User: The target is a nucleotidyltransferase domain-containing protein from a candidate division NC10 bacterium.

Target sequence: MRKLPASARSLDTVNWISVAERETIGRFKRGLARVPGARVERVILFGSRARGAGNENSDLDLAVILSDDEGPYWRQIVDIATELNLEYEFRIRVSPLIVSHAKLLELWERERAISHAILVEGIEA

Starting minibinder: RKEELNKLAYDYAYRLAEKQFEIYGYSDEQIDKFLKYFNEIFAGKYFDDKNTLSKFFDFIFKFR

All structures and outcomes here are computed, not measured in experiments.

The first trial changes the binder's L to A at position 8, L to V at 16 and K to R at 50. On the target, these residues respectively graze E89 and F90, touch P96, and meet E83 and L86. Would that tighten or loosen the grip?

Model: Tighten it, by prediction, so this becomes the incumbent, the design later replacements build on. A8 settles against target F90, V16 makes only light contact, and R50 keeps the salt bridge to target E83. Binder Y12 trades hydrogen bonds with target N85 and V94 for bonds with T82. Smaller side chains may seat the first helix better, though no replacement is isolated.

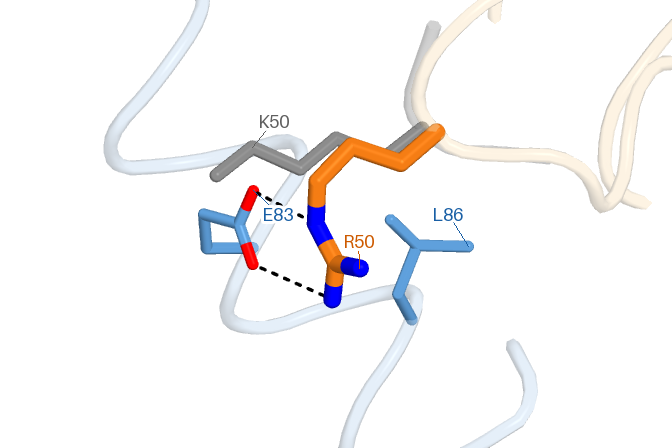
K to R at position 50 beside target E83 and L86, with the old side chain gray, the new orange and target residues blue. Throughout, dashed lines are the polar contacts of just the one model drawn; only those that persist from model to model count as bonds in the text.

User: R1 pairs with target E89, Q20 hydrogen-bonds to target W74 and I98, and L53 touches target T82 and L86. How would binding shift with R to Q at position 1, Q to L at 20 and L to H at 53?

Model: It would likely weaken sharply. Q1 loses the salt bridge, L20 the hydrogen bonds, and H53 the contact with target L86. Any of these losses could contribute.

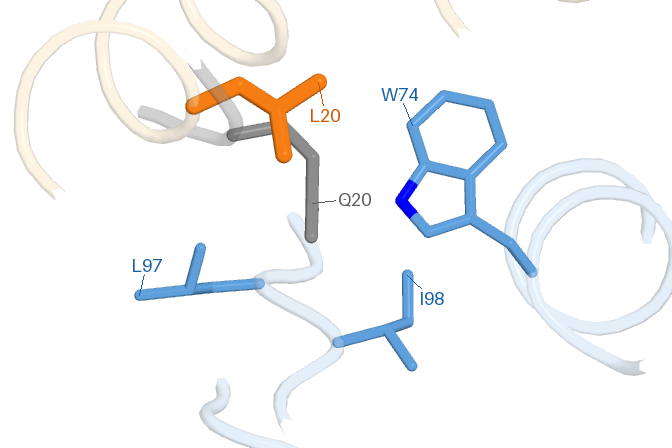
Q to L at position 20, near target W74 and I98.

User: K19 touches target F46 and L97 and bonds with D61 and S95. Does K to F at position 19 weaken or strengthen the association?

Model: Strengthens it in the model, giving a new incumbent. F19 lies against all four target residues plus P96, while binder R15 takes over the salt bridge to D61. The ring probably covers this partly hydrophobic patch better.

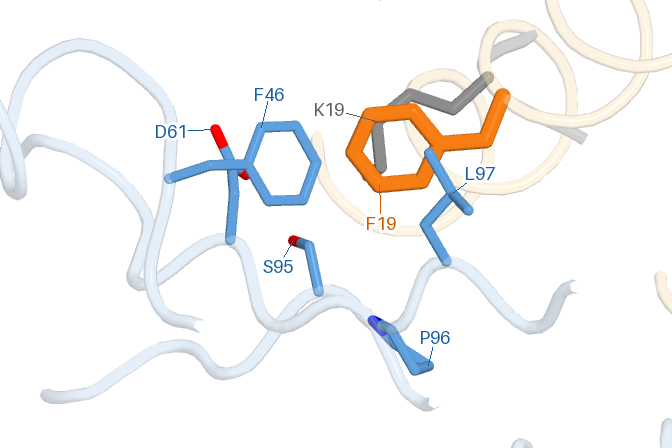
K to F at position 19, among target F46, P96 and L97.

User: R1 sits near target R91, D11 has no lasting contact, and I23 touches target L97, V99 and K103. Which direction does affinity move with R to S at position 1, D to N at 11 and I to V at 23?

Model: Upward, as predicted, and all three carry forward. S1 and N11 make no stable contact, V23 retains target L97 and K103, and binder Y12 gains target N85. Removing a positive charge near R91 may help, but the contributions cannot be separated.

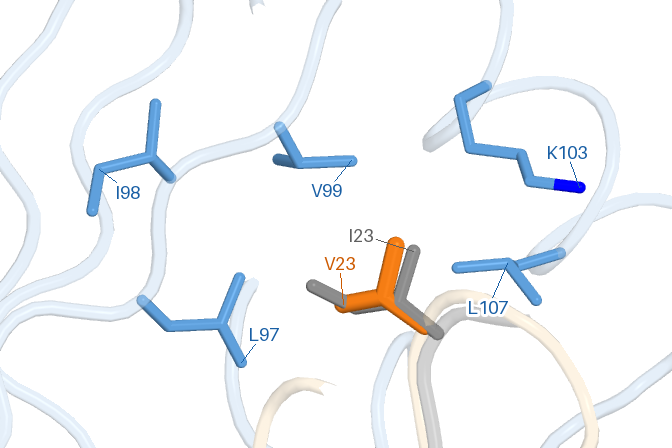
I to V at position 23, near target L97, V99 and K103.

User: Binder Y37 lies off the interface. Would Y to E at position 37 tighten or loosen the grip?

Model: Neither, likely, so the incumbent stays. E37, on the second helix, also makes no lasting contact, which probably explains the tolerance.

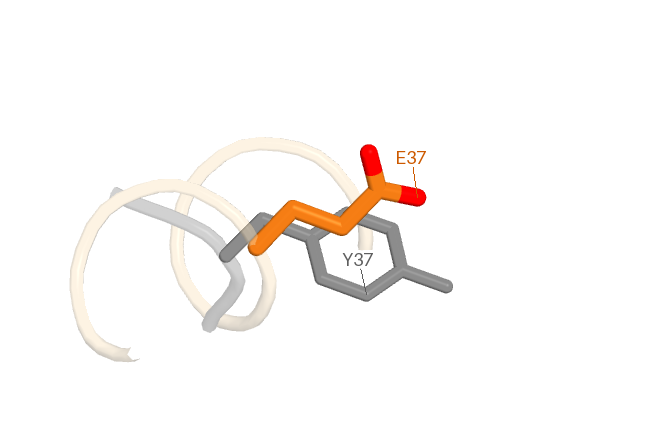
Y to E at position 37, with no target residue nearby.

User: F56 has no regular contact, F57 touches target W74, R75, V78 and T82, and I60 touches target W74. How would binding shift with F to S at position 56, F to L at 57 and I to L at 60?

Model: It is predicted to weaken greatly. S56 stays unengaged and L60 keeps W74, but L57 merely brushes V78. Losing the broad ring at 57 is a plausible cause, though serine might also destabilize the helix.

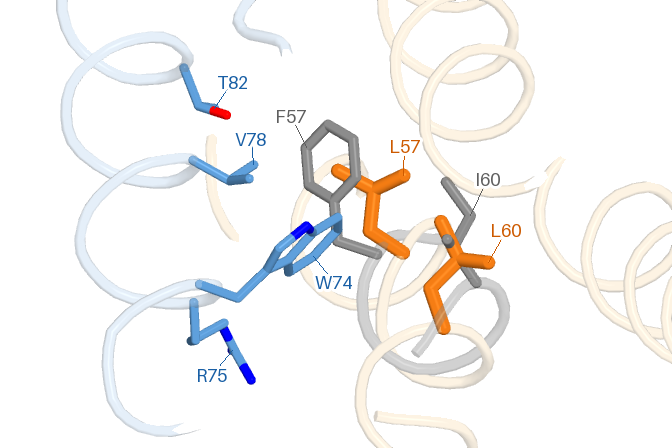
F to L at position 57 and I to L at 60, near target W74 and V78.

User: Binder E40 has no stable target partner. Does E to K at position 40 weaken or strengthen the association?

Model: Does neither in the model, and the incumbent stands. K40 seems too remote for the charge reversal to matter.

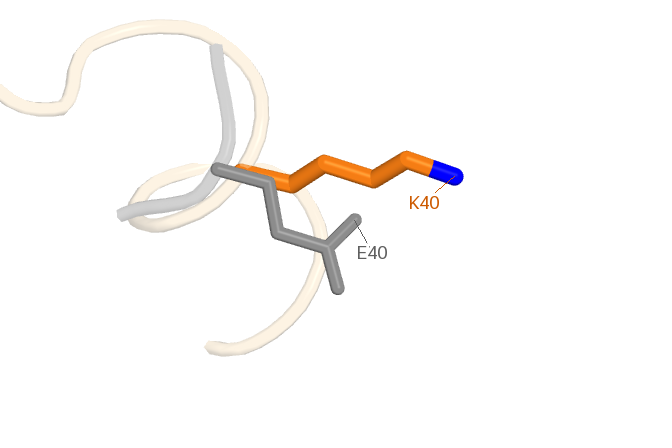
E to K at position 40, with no target residue nearby.

User: R15 pairs with target D61, F19 covers the patch around target P96, and R64 skims target E70, G71 and W74. Which direction does affinity move with R to N at position 15, F to M at 19 and R to E at 64?

Model: Downward, by prediction. N15 hydrogen-bonds to target D59 and D61, M19 misses P96, and E64 disengages. Poorer charge pairing and less complete packing may both count.

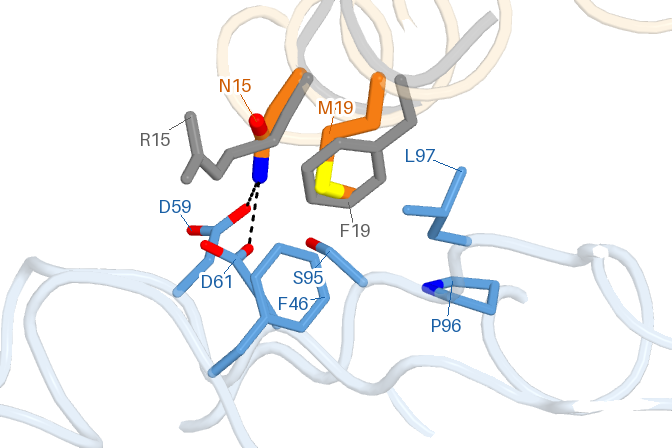
F to M at position 19 and R to N at 15, near target D59, D61 and P96.

User: L5 touches target E89 and F90, Y12 hydrogen-bonds to target T82 amid broad packing, and Q20 touches target W74. Would L to R at position 5, Y to V at 12 and Q to I at 20 tighten or loosen the grip?

Model: Loosen it, in the model. The binder shifts: R5 pairs with target E83, V12 meets target V78, A81 and P96, and I20 keeps W74. Valine probably cannot replace tyrosine's reach and hydroxyl, though it is not tested alone.

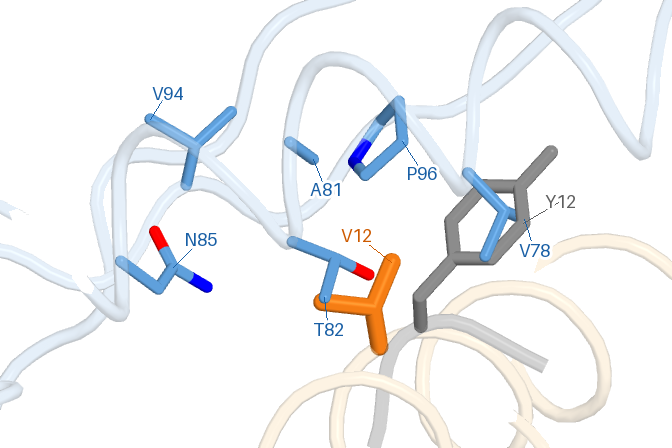
Y to V at position 12 near target V78 and T82, with the old binder overlaid on the new pose.

User: L53 rests against target T82 and L86. How would binding shift with L to I at position 53?

Model: It would likely weaken a great deal. I53 keeps both partners, while binder Y12 loses target N85 and S95, and binder R50 loses L86. Branching beside the backbone may disturb neighboring packing, but the contacts hardly explain so large a drop.

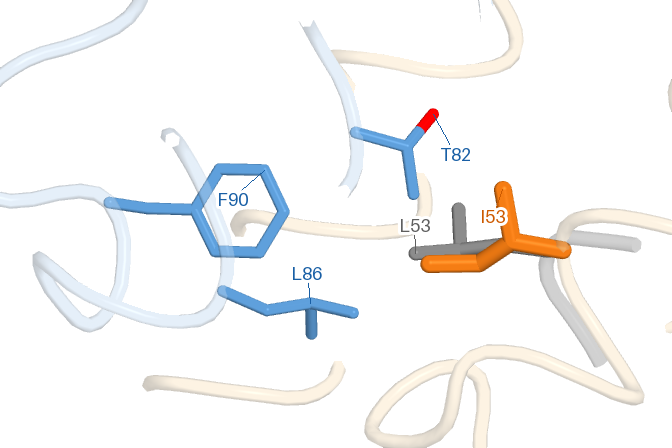
L to I at position 53, near target T82 and L86.

User: S54 hydrogen-bonds to target R75 through its side chain and backbone. Does S to T at position 54 weaken or strengthen the association?

Model: Weakens it, as computed. T54 only grazes R75, losing both bonds. The extra methyl group may spoil their geometry.

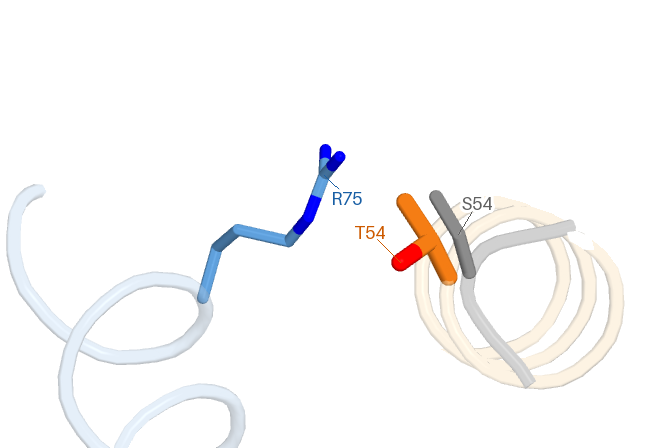
S to T at position 54, beside target R75.

User: R64 lightly contacts target E70, G71 and W74. Which direction does affinity move with R to L at position 64?

Model: Downward, in the prediction. L64 leans on W74, but binder F57 loses target T82. A positive charge near E70 may be worth more than the added hydrophobic contact.

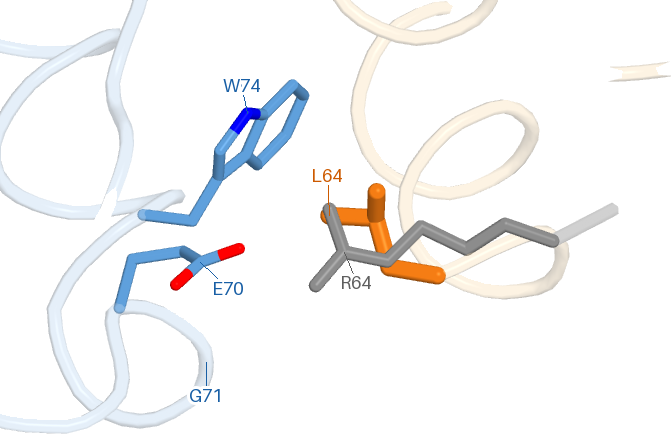
R to L at position 64, near target E70 and W74.

User: A9 touches target F90, while F19 and F57 cover the patches around target P96 and V78. Would A to V at position 9, F to S at 19 and F to N at 57 tighten or loosen the grip?

Model: Loosen it severely, by prediction. The pose changes, with V9 keeping F90, S19 just reaching target L97, and N57 out of contact. Small polar residues presumably leave both patches poorly covered.

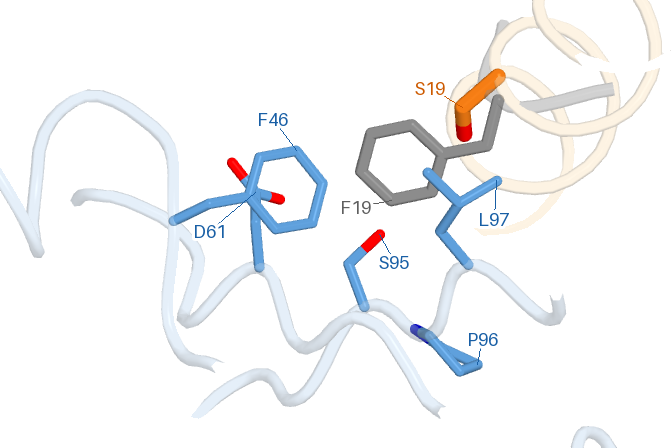
F to S at position 19, near target F46, P96 and L97.

User: L5 meets target E89 and F90, and L53 and F57 line the target helix bearing T82. How would binding shift with L to F at position 5, L to N at 53 and F to E at 57?

Model: It is expected to weaken. The binder repositions and F5 touches target L86 and F90, but N53 and E57 both disengage. The lost hydrophobic packing probably outweighs anything F5 adds.

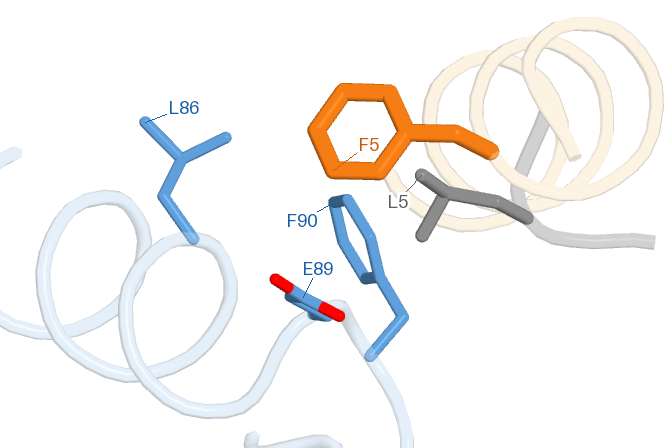
L to F at position 5, near target L86 and F90.

User: L5 contacts target E89 and F90, Q20 target W74, and E22 target I114. Does the variant with L to A at position 5, Q to P at 20 and E to V at 22 weaken or strengthen the association?

Model: Weakens it, in the model. V22 keeps I114, but A5 and P20 scarcely reach their partners, and binder V16 and F57 lose W74. Proline may distort the helix, compounding the thinner packing.

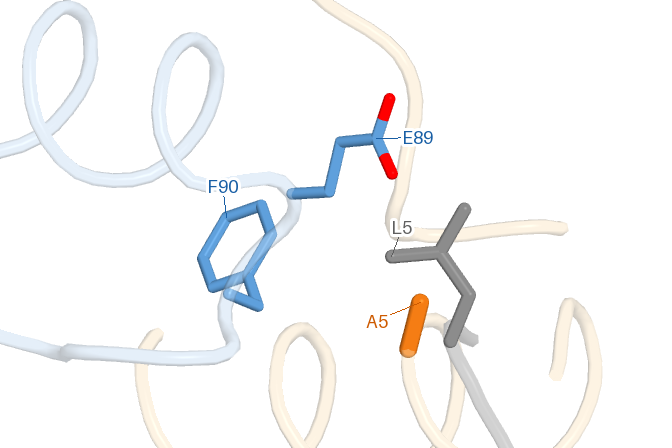
L to A at position 5, near target E89 and F90.

User: A9 touches target F90, V16 target W74, and R50 target E83 and L86. Which direction does affinity move with A to L at position 9, V to I at 16 and R to K at 50?

Model: Steeply downward, as computed. L9 keeps F90 and I16 adds target P96, but K50 loses both partners and binder L53 leaves target T82. Lysine reaches E83 in the starting design, so crowding from the larger residues may be responsible.

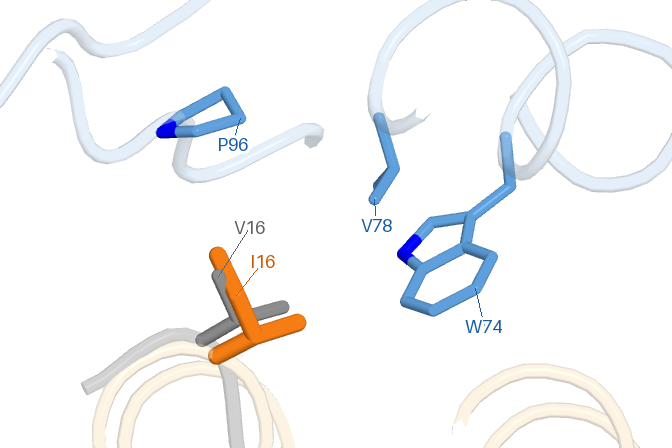
V to I at position 16, near target W74 and P96.

User: R15 pairs with target D61, S54 bonds to target R75, and R64 brushes target E70 and W74. Would R to K at position 15, S to T at 54 and R to Y at 64 tighten or loosen the grip?

Model: Loosen it, by prediction. K15 pairs with target D59 and D61, T54 retains only the backbone bond, and Y64 rests on W74. Threonine is unfavorable alone, so it likely contributes here.

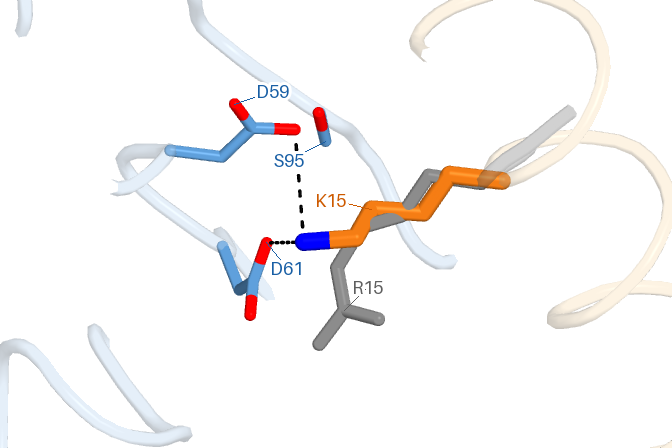
R to K at position 15, near target D59 and D61.

User: L5 touches target E89 and F90, D48 grazes target L86 and F90, and D58 pairs with target R75. How would binding shift with L to K at position 5 and D to Y at both 48 and 58?

Model: It would likely weaken. K5 pairs with E89 and Y48 spreads over L86, E89 and F90, but Y58 gives up the salt bridge and binder F57 loses target R75 and T82. Those losses apparently outweigh the gains.

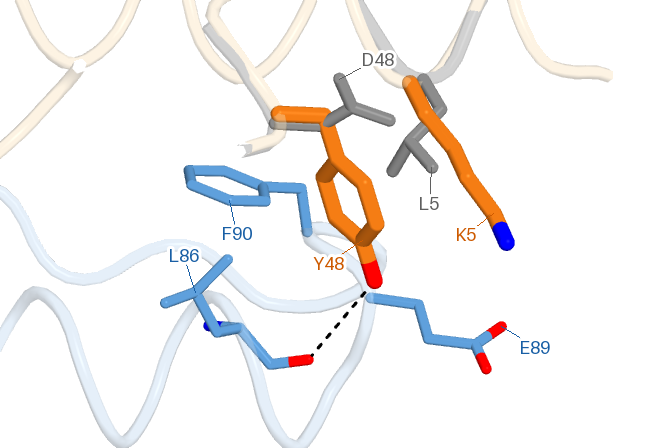
D to Y at position 48 and L to K at 5, near target L86, E89 and F90.

User: Q20 touches target W74, L53 meets target T82 and L86, and D58 pairs with target R75. Which direction does affinity move with Q to H at position 20, L to I at 53 and D to S at 58?

Model: Downward, in the model. H20 and I53 keep their partners, while S58 replaces the salt bridge with a hydrogen bond. Isoleucine is a likely contributor, though the contacts do not explain why it costs more alone.

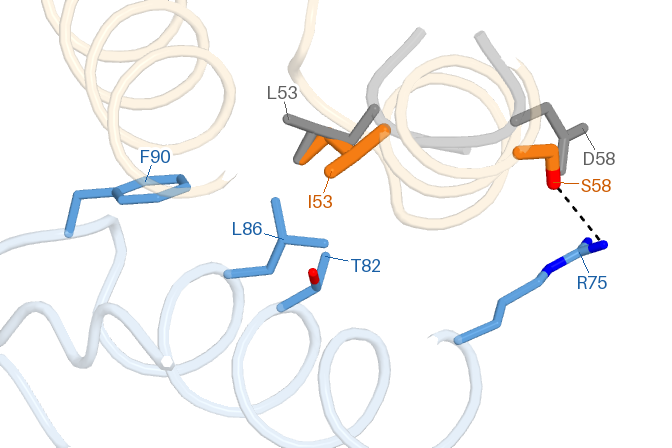
L to I at position 53 and D to S at 58, near target R75, T82 and L86.

User: Which design is best overall?

Model: The incumbent from the fourth trial, predicted to bind far better than the start. It combines S1, A8, N11, V16, F19, V23 and R50.

Final sequence: SKEELNKAAYNYAYRVAEFQFEVYGYSDEQIDKFLKYFNEIFAGKYFDDRNTLSKFFDFIFKFR

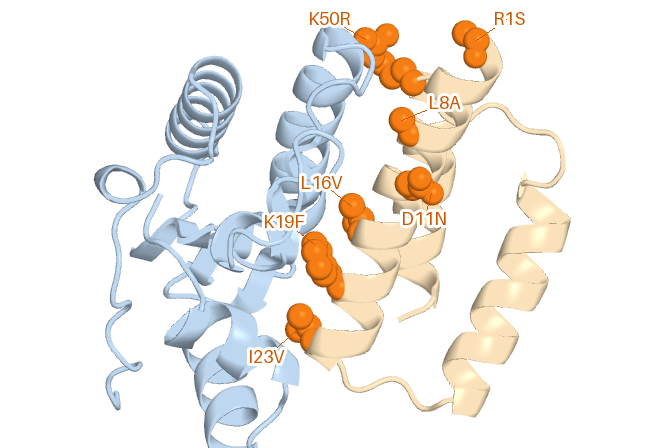
The final complex, with the target pale blue, the binder pale orange and side chains that differ from the start as orange spheres.

User: What does this target want from a binder?

Model: On the binder's first helix, the predictions favor two aromatic anchors: Y12, hydrogen-bonded to target T82, and F19, covering target F46, P96 and L97. They also favor compact residues at 8, 9, 16 and 23, although that evidence comes from combined replacements.

On the third helix, they favor leucine at 53 against target T82 and L86, phenylalanine at 57 across target W74 and V78, and serine at 54 for target R75. Complementary charges surround this packing: R15 for target D61, R50 for target E83, D58 for target R75, and possibly R64 near target E70.

They disfavor isoleucine at 53, threonine at 54 and leucine at 64, each tested alone, along with combinations that shrink the aromatic anchors or put polar residues at 53 or 57. The replacements tried at 37 and 40, away from the target, offer no predicted gain.